# Interface mutations in a minibinder against an HxlR-family regulator

The target is a DNA-binding transcriptional regulator of the HxlR family from Chitinophaga. Its site is largely helical and mixes hydrophobic side chains with polar and charged ones.

Target sequence: METATCTDKCRTVMPAAEDALYIIAGKWKVRIIIALASGDKRFNELQRTLTGISARVLSNELKDLELNGLVSRKTLDNGTVLYVRNAYADSLRNVMHELVQWGIGHKEKIRNREI

Starting minibinder, 92 residues: SPSPEESRQAMIGQLAELDRLMKAGDDAGFKKLAEEFLASLKRLAKDPKFAPVVEEMSQRLAFNEPLADHFVASLDVQDQAEALATMVDAFF

Structure prediction before any mutation:
């Protein structure tokens, strides 16, 4: 659609989708959240779990996740810093279910040459 | 019928056997046990008193990445979807 109304509707929808994609489309943010599902972790433990991530990238991703309320830091009495998955991360559950369902169906259609 | 703790212990044993079968290269045995393990997760998920067992078993599988990858790859497409959905529930 090439009318002004179509352009306005696209502007309304796309910012919301882009906000969600900022979290879920990257290589690392969702994987960091998953890695923390097994328990709080130190930076180096996360880096070992996330094969191939550099310390710089992990640090930047963790800062972004903290700013978005998905991860927190806590400092233990002995000075150890742990990264913690917040309960807010549970809100991604239905989004991830739909992505997985669509991805499985899409792969099946490609395998069967339906597209 | 088994208690939650009895189910937990049985499923921990099944995860150990899956790991052994993977390392031994027993693909048929692995597939059969993977299907049974998935069926158990689905059955237990219907009863809230087993929710902690389902969560723990899904986490134990998911955090053993070689085993989880082999588990999903061994299943038919329908069961893959169900296994991945269970893992999403454990992660989020």
């Amino acid at each position: 659609m090439e009318t002004a109304t179509c352009t306005d509707k696209c502007r309304t929808v796309m910012p919301a989708a882009e906000d969600a994609l900022y979290i879920i489309a990257g290589k690392w943010k969702v994987r960091i959240i998953i890695a923390l599902a097994s328990g709080d972790k130190r930076f180096n433990e996360l880096q070992r779990t996330l094969t191939g991530i550099s310390a710089r990238v992990l640090s930047n991703e963790l800062k972004d996740l903290e700013l978005n309320g998905l991860v927190s830091r806590k400092t233990l009495d002995n000075g150890t810093v742990l990264y913690v998955r917040n309960a807010y991360a549970d809100s991604l559950r239905n989004v991830m279910h739909e992505l997985v369902q669509w991805g499985i169906g899409h792969k099946e259609k490609i395998r069967n040459r339906e597209i | 019928s088994p208690s939650p703790e009895e189910s937990r212990q049985a499923m921990i044993g099944q995860l150990a056997e899956l790991d052994r079968l993977m390392k031994a290269g027993d693909d048929a045995g692995f597939k059969k046990l993977a299907e049974e393990f998935l069926a158990s997760l689905k059955r237990l998920a219907k009863d809230p008193k087993f929710a902690p067992v389902v969560e723990e078993m899904s986490q134990r599988l998911a955090f053993n990445e070689p085993l989880a990858d082999h588990f999903v790859a061994s299943l038919d497409v329908q069961d893959q979807a169900e296994a991945l959905a269970t893992m999403v529930d454990a992660f989020f």

In the starting design, binder helix 5 and the terminal Phe92 supply most of the interface, meeting target Ile33, Ile34, Arg85 and the helix that spans Leu92 to Ile104. Binder helix 3 rests against target Ala37 and Ser38. All structures and binding effects here are computed from models, not measured. Each variant is compared with the template, the best design up to that point, and every mutation is in the binder.

(1) Val88 to Glu places a charge in helix 5, where the valine lies against target Met96 and His97. Computed binding goes down, and no reliable pose emerges. A carboxylate is probably costly to bury beside the methionine.

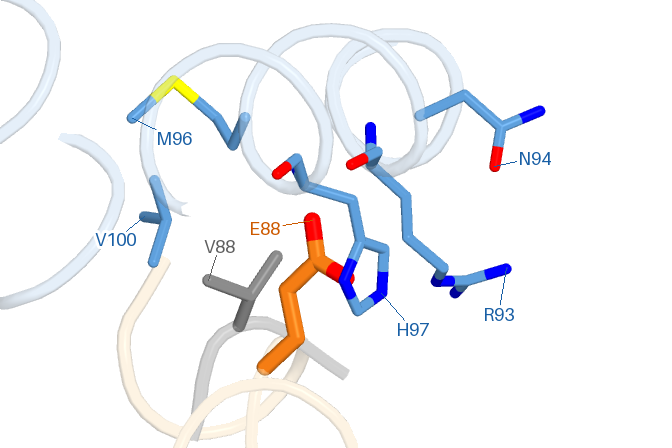
Val88 to Glu, overlaid on the template's pose, with the old side chain gray, the new one orange, and target residues including Met96 and His97 blue. Only one of the repeated predictions is pictured each time, with dashes for its possible hydrogen bonds; a bond that most other predictions lack is treated as absent in the text.

(2) Ala85 to Ser adds a hydroxyl to a helix 5 residue that only grazes target His97. Predicted binding is essentially unchanged, and alanine stays. The variant's pose is uncertain, so the hydroxyl cannot be assigned a role.

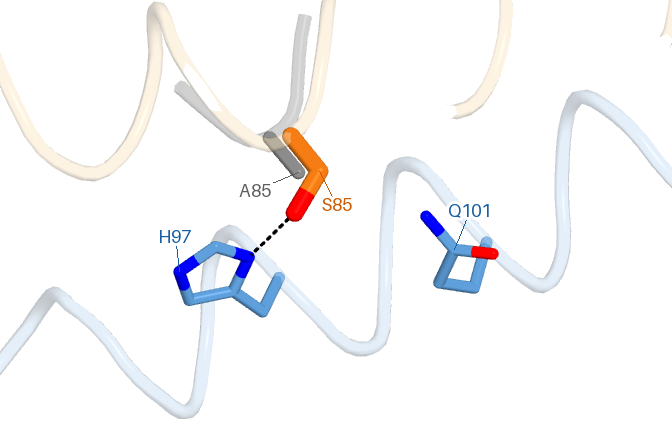
Ala85 to Ser, with target His97 and Gln101.

(3) Val88 to Ser puts a small polar residue in place of the valine touching target Met96 and His97. The mutation is predicted to destabilize the complex, and the pose is unresolved. Since serine is uncharged, lost hydrophobic contact may underlie both this result and that of glutamate.

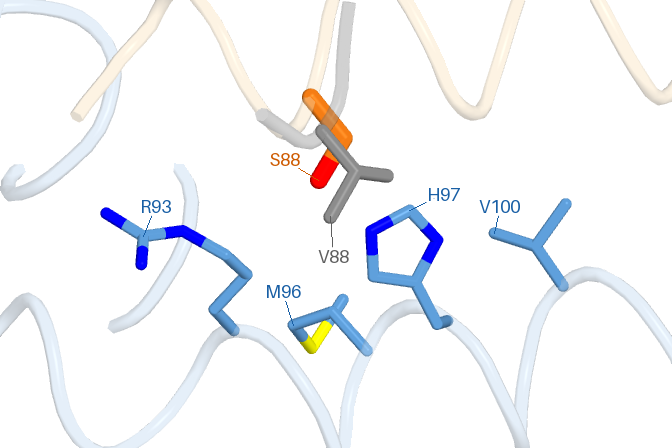
Val88 to Ser, overlaid on the template's pose near target Met96, His97 and Val100.

(4) Phe92 to Asp alters the binder's last residue, whose ring sits among target Ile33, Ile34, Leu92, Arg93 and Met96 while its backbone hydrogen-bonds to Arg93. Computed binding falls, with no dependable pose. A short, charged side chain seems ill suited to this mostly nonpolar pocket.

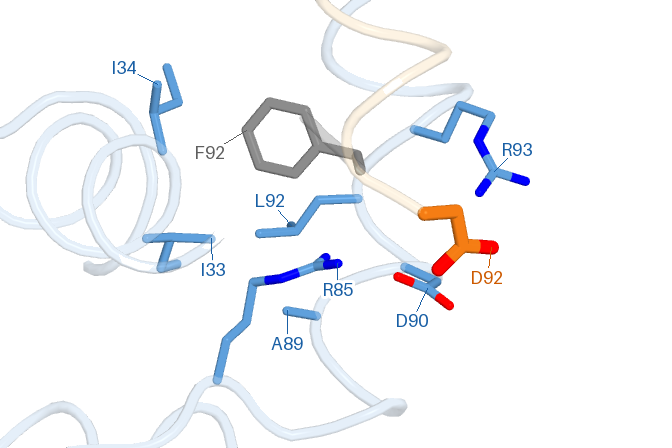
Phe92 to Asp, overlaid on the template's pose near target Ile33, Ile34, Leu92 and Arg93.

(5) Phe92 to Lys offers the same pocket a long, positive side chain in place of the ring. This too is predicted to destabilize the complex, and its placement is uncertain. That both charges do poorly suggests a need for nonpolar bulk.

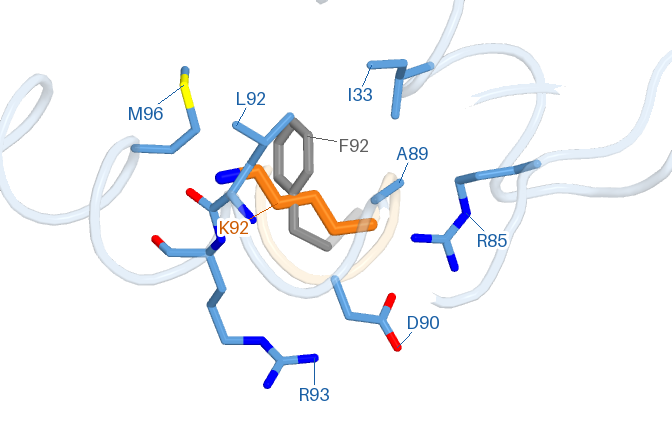
Phe92 to Lys, overlaid on the template's pose near target Ile33, Leu92 and Met96.

(6) Ala81 to Arg lengthens a helix 5 residue that scarcely reaches target Gln101 and Ile104. Computed binding goes up, and the variant becomes the template. Arginine packs against both residues and hydrogen-bonds to the side chain and backbone of Gln101. Its long stem and polar tip probably span a gap that alanine leaves open.

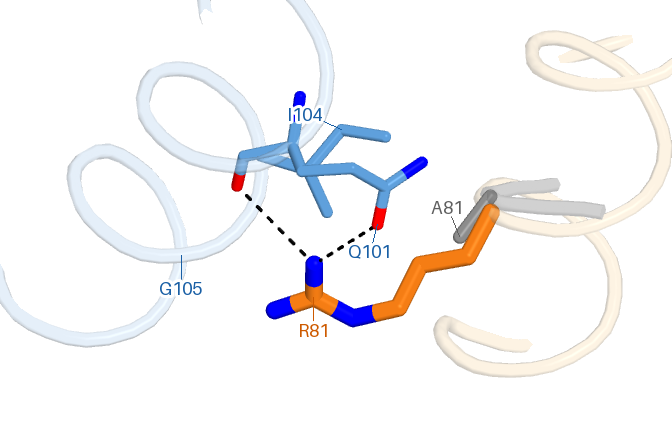
Ala81 to Arg, with target Gln101, Ile104 and Gly105.

(7) Ala73 to Asp introduces a charge in helix 4, where alanine has no persistent contact with the target. Predicted binding weakens. Aspartate has no lasting partner on the target either, so the contacts do not explain the loss.

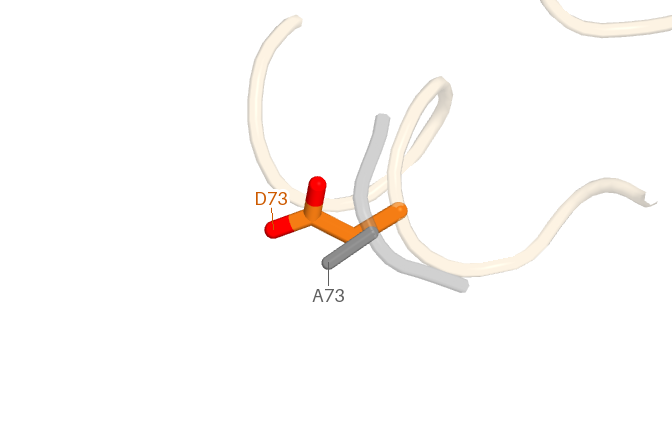
Ala73 to Asp, with no target residue near enough to be drawn.

(8) Phe92 to Tyr adds a hydroxyl to the ring lodged between target Ile33, Ile34, Leu92, Arg93 and Met96. Computed binding goes down. Tyrosine keeps these contacts except that with Ile34. Elsewhere, binder Gln59 gains a hydrogen bond to the backbone of target Ala35, while binder Val77 loses touch with target Glu108. The hydroxyl may fit the pocket poorly and shift the binder.

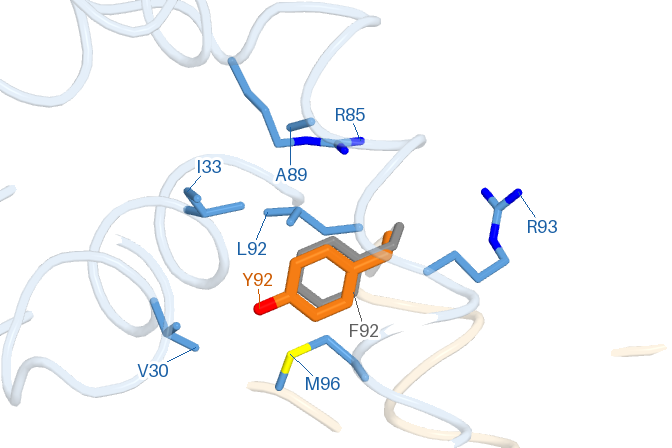
Phe92 to Tyr, with target Ile33, Leu92, Arg93 and Met96.

(9) Asp89 to Glu extends by one methylene the helix 5 side chain that hydrogen-bonds to target His97. The complex is predicted to be strongly destabilized, and no trustworthy pose is found. Because the charge is preserved, the exact reach of the carboxylate probably matters.

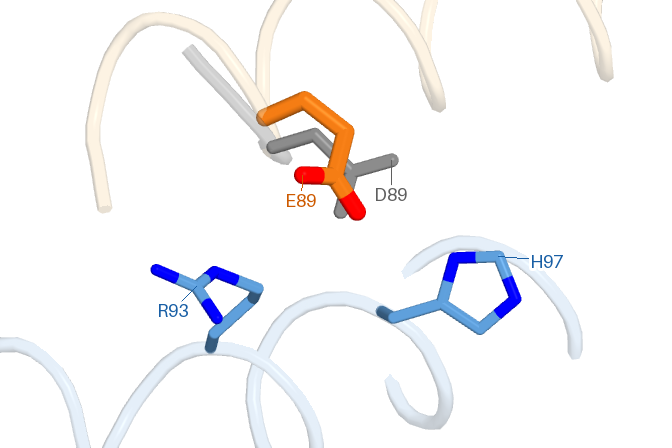
Asp89 to Glu, with target Arg93 and His97.

(10) Asp89 to Ser exchanges that same partner of target His97 for a shorter, neutral residue. Computed binding declines. Serine misses the histidine and only brushes target Arg93, and binder Phe91 loses its backbone hydrogen bond to target Arg85. Aspartate may therefore help hold the end of the helix in position.

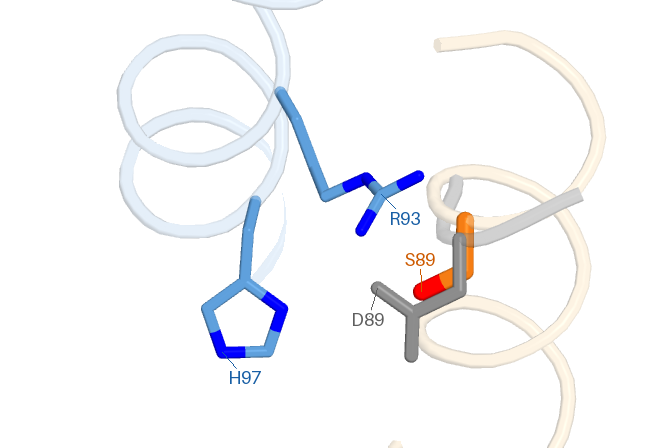
Asp89 to Ser, with target Arg93 and His97.

(11) Leu84 to Gly removes a helix 5 side chain that rests on target Val100 and Ile104. Computed binding rises sharply, and Gly84 joins Arg81 in the template. Glycine makes only a glancing contact with Val100, but binder Gln59 now meets target Ile34, and binder Gln80 meets target Ile104. Although glycine usually costs helix stability, removing the leucine may let the surrounding surfaces settle closer together.

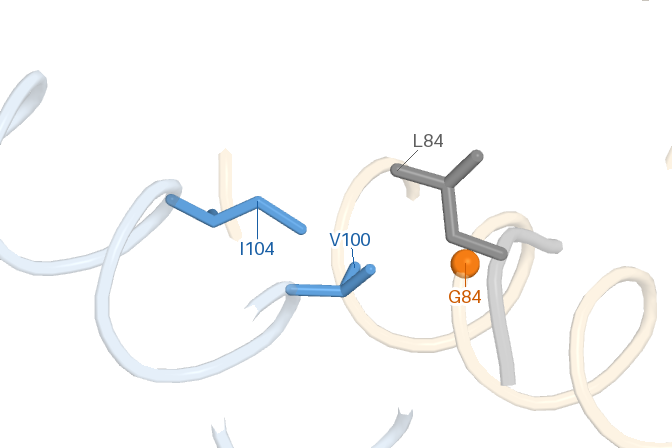
Leu84 to Gly, with target Val100 and Ile104.

(12) Ala73 to Asp is now made in the Gly84 template, where the alanine again lacks a steady target contact. Predicted binding stays about level, and the mutation is not kept. Aspartate forms a salt bridge with target Lys107, while binder Gln59 loses its packing against target Ile34. The two changes may offset each other.

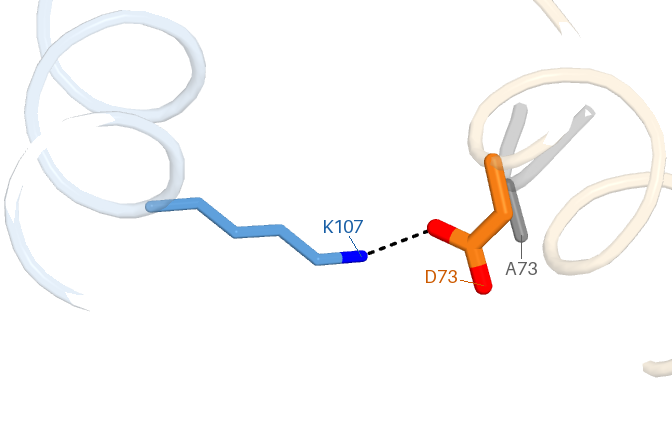
Ala73 to Asp, with target Lys107.

(13) Val88 to Leu enlarges the hydrophobic residue facing target Met96 and His97. The change is predicted to destabilize the complex. Leucine keeps both contacts and also reaches target Val100, but the hydrogen bond from binder Asp89 to target His97 disappears. The added bulk plausibly disturbs this neighboring interaction.

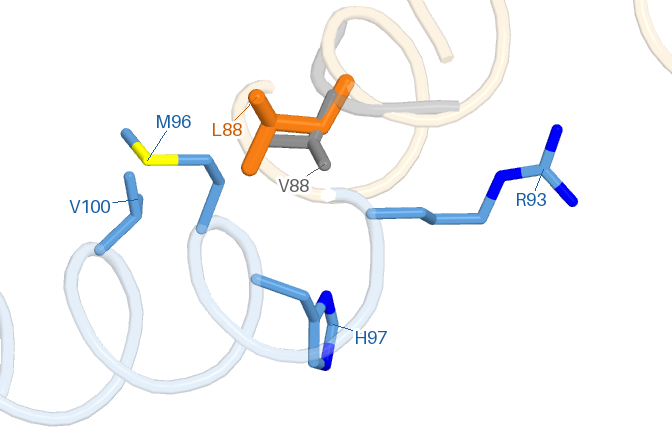
Val88 to Leu, with target Met96, His97 and Val100.

(14) Phe92 to His substitutes a smaller, more polar ring in the pocket lined by target Ile33, Ile34, Leu92 and Met96. Computed binding drops steeply, and the pose is undetermined. Aromatic character alone appears insufficient here.

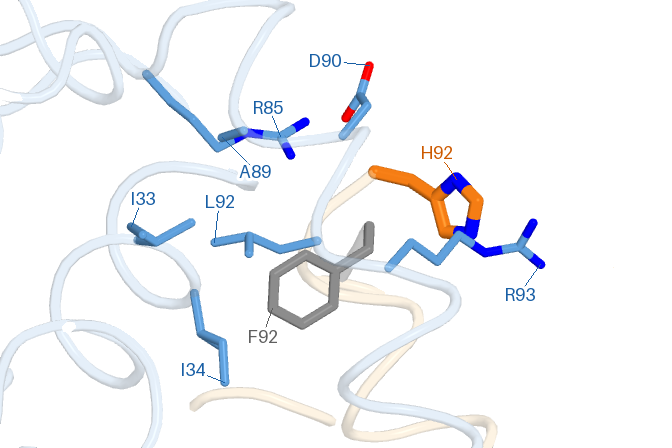
Phe92 to His, with target Ile33, Ile34, Leu92 and Arg93.

(15) Phe92 to Ser trades the ring in that pocket for a small hydroxyl-bearing side chain. A large destabilization is predicted, without a reliable pose. Serine presumably leaves most of the hydrophobic surface uncovered.

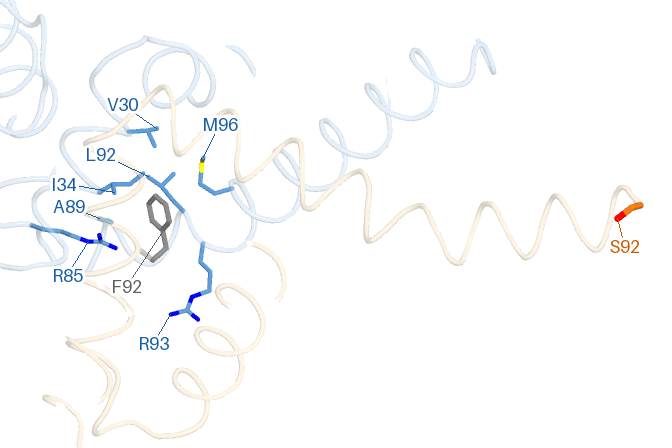
Phe92 to Ser, overlaid on the template's pose near target Ile34, Leu92 and Met96.

(16) Glu55 to Leu changes a helix 3 residue that lies against target Ala37 and Ser38 and hydrogen-bonds to the Ser38 backbone. The mutation is predicted to stabilize the complex and enters the template. Leucine keeps both packing contacts without the hydrogen bond, and binder Gln59 no longer packs against target Ile34. A nonpolar side chain may cover this patch more cheaply than a carboxylate, which must shed water.

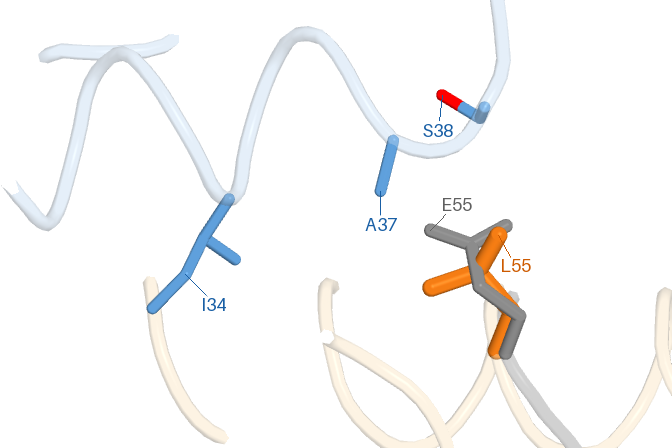
Glu55 to Leu, with target Ile34, Ala37 and Ser38.

(17) Phe92 to Gly deletes the side chain that, in this template, still contacts target Ile33, Ile34, Leu92, Arg93 and Met96. Computed binding is far weaker, and the binder cannot be placed with confidence. An empty pocket is the likely cause.

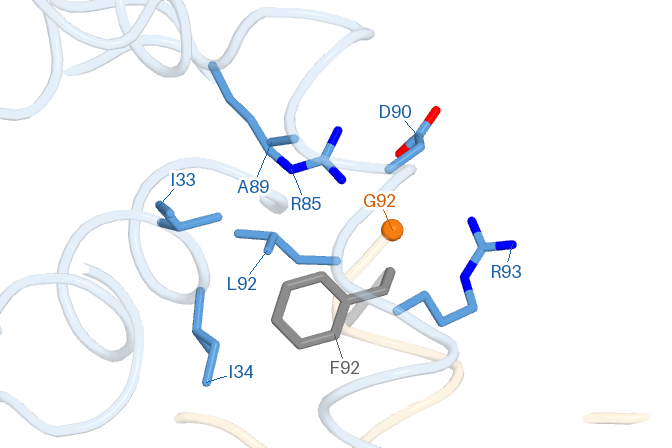
Phe92 to Gly, with target Ile33, Ile34, Leu92 and Arg93.

(18) Phe91 to Arg replaces a helix 5 residue that touches target Ile34 and makes a backbone hydrogen bond to target Arg85. Computed binding goes down. Arginine preserves both interactions, but the template's salt bridge between binder Asp89 and target Arg93 is lost. An extra positive charge may be unwelcome near the target's arginines.

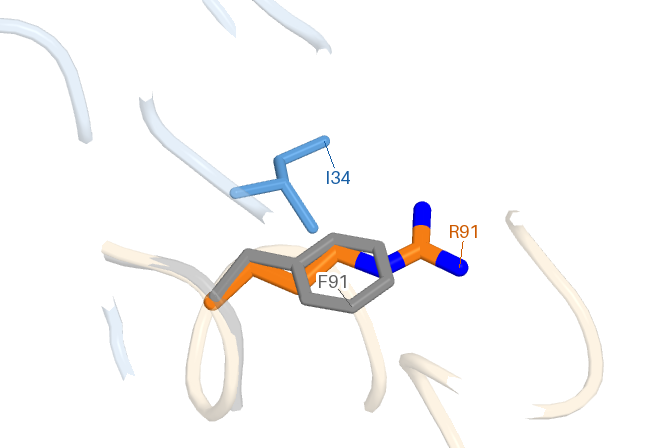
Phe91 to Arg, with target Ile34.

The best design overall is variant 16, which carries Glu55 to Leu, Ala81 to Arg and Leu84 to Gly. Its interface is modelled with confidence, and its predicted binding is far better than that of the starting design.

Final sequence: SPSPEESRQAMIGQLAELDRLMKAGDDAGFKKLAEEFLASLKRLAKDPKFAPVVLEMSQRLAFNEPLADHFVASLDVQDQREAGATMVDAFF

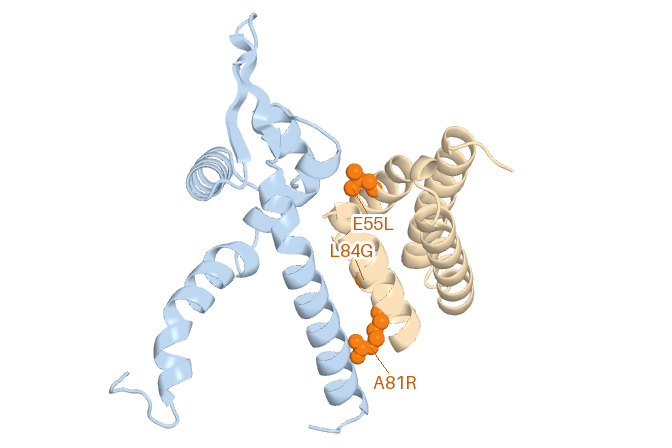
The whole final complex, with the target pale blue, the binder pale orange, and side chains that differ from the start as orange spheres.

The predictions favor a binder anchored by helix 5 and the chain's end. Binder position 92 needs phenylalanine in the pocket around target Ile33, Ile34, Leu92 and Met96, as charged, small and more polar aromatic replacements all do worse. Position 88 prefers compact, nonpolar valine against target Met96 and His97. Position 89 prefers aspartate for target Arg93 and His97, and position 91 prefers phenylalanine to arginine beside target Ile34.

Around this anchor, the models favor arginine at binder position 81 to reach target Gln101, and glycine over leucine at 84, opposite target Val100. Leucine at 55 covers target Ala37 and Ser38, while binder Gln59, Phe63, Val77 and Gln80 add contacts that no mutation tests directly. The changes to avoid are polar groups at the hydrophobic anchors, extra bulk at 84 or 88, and a longer acid or a small neutral residue at 89.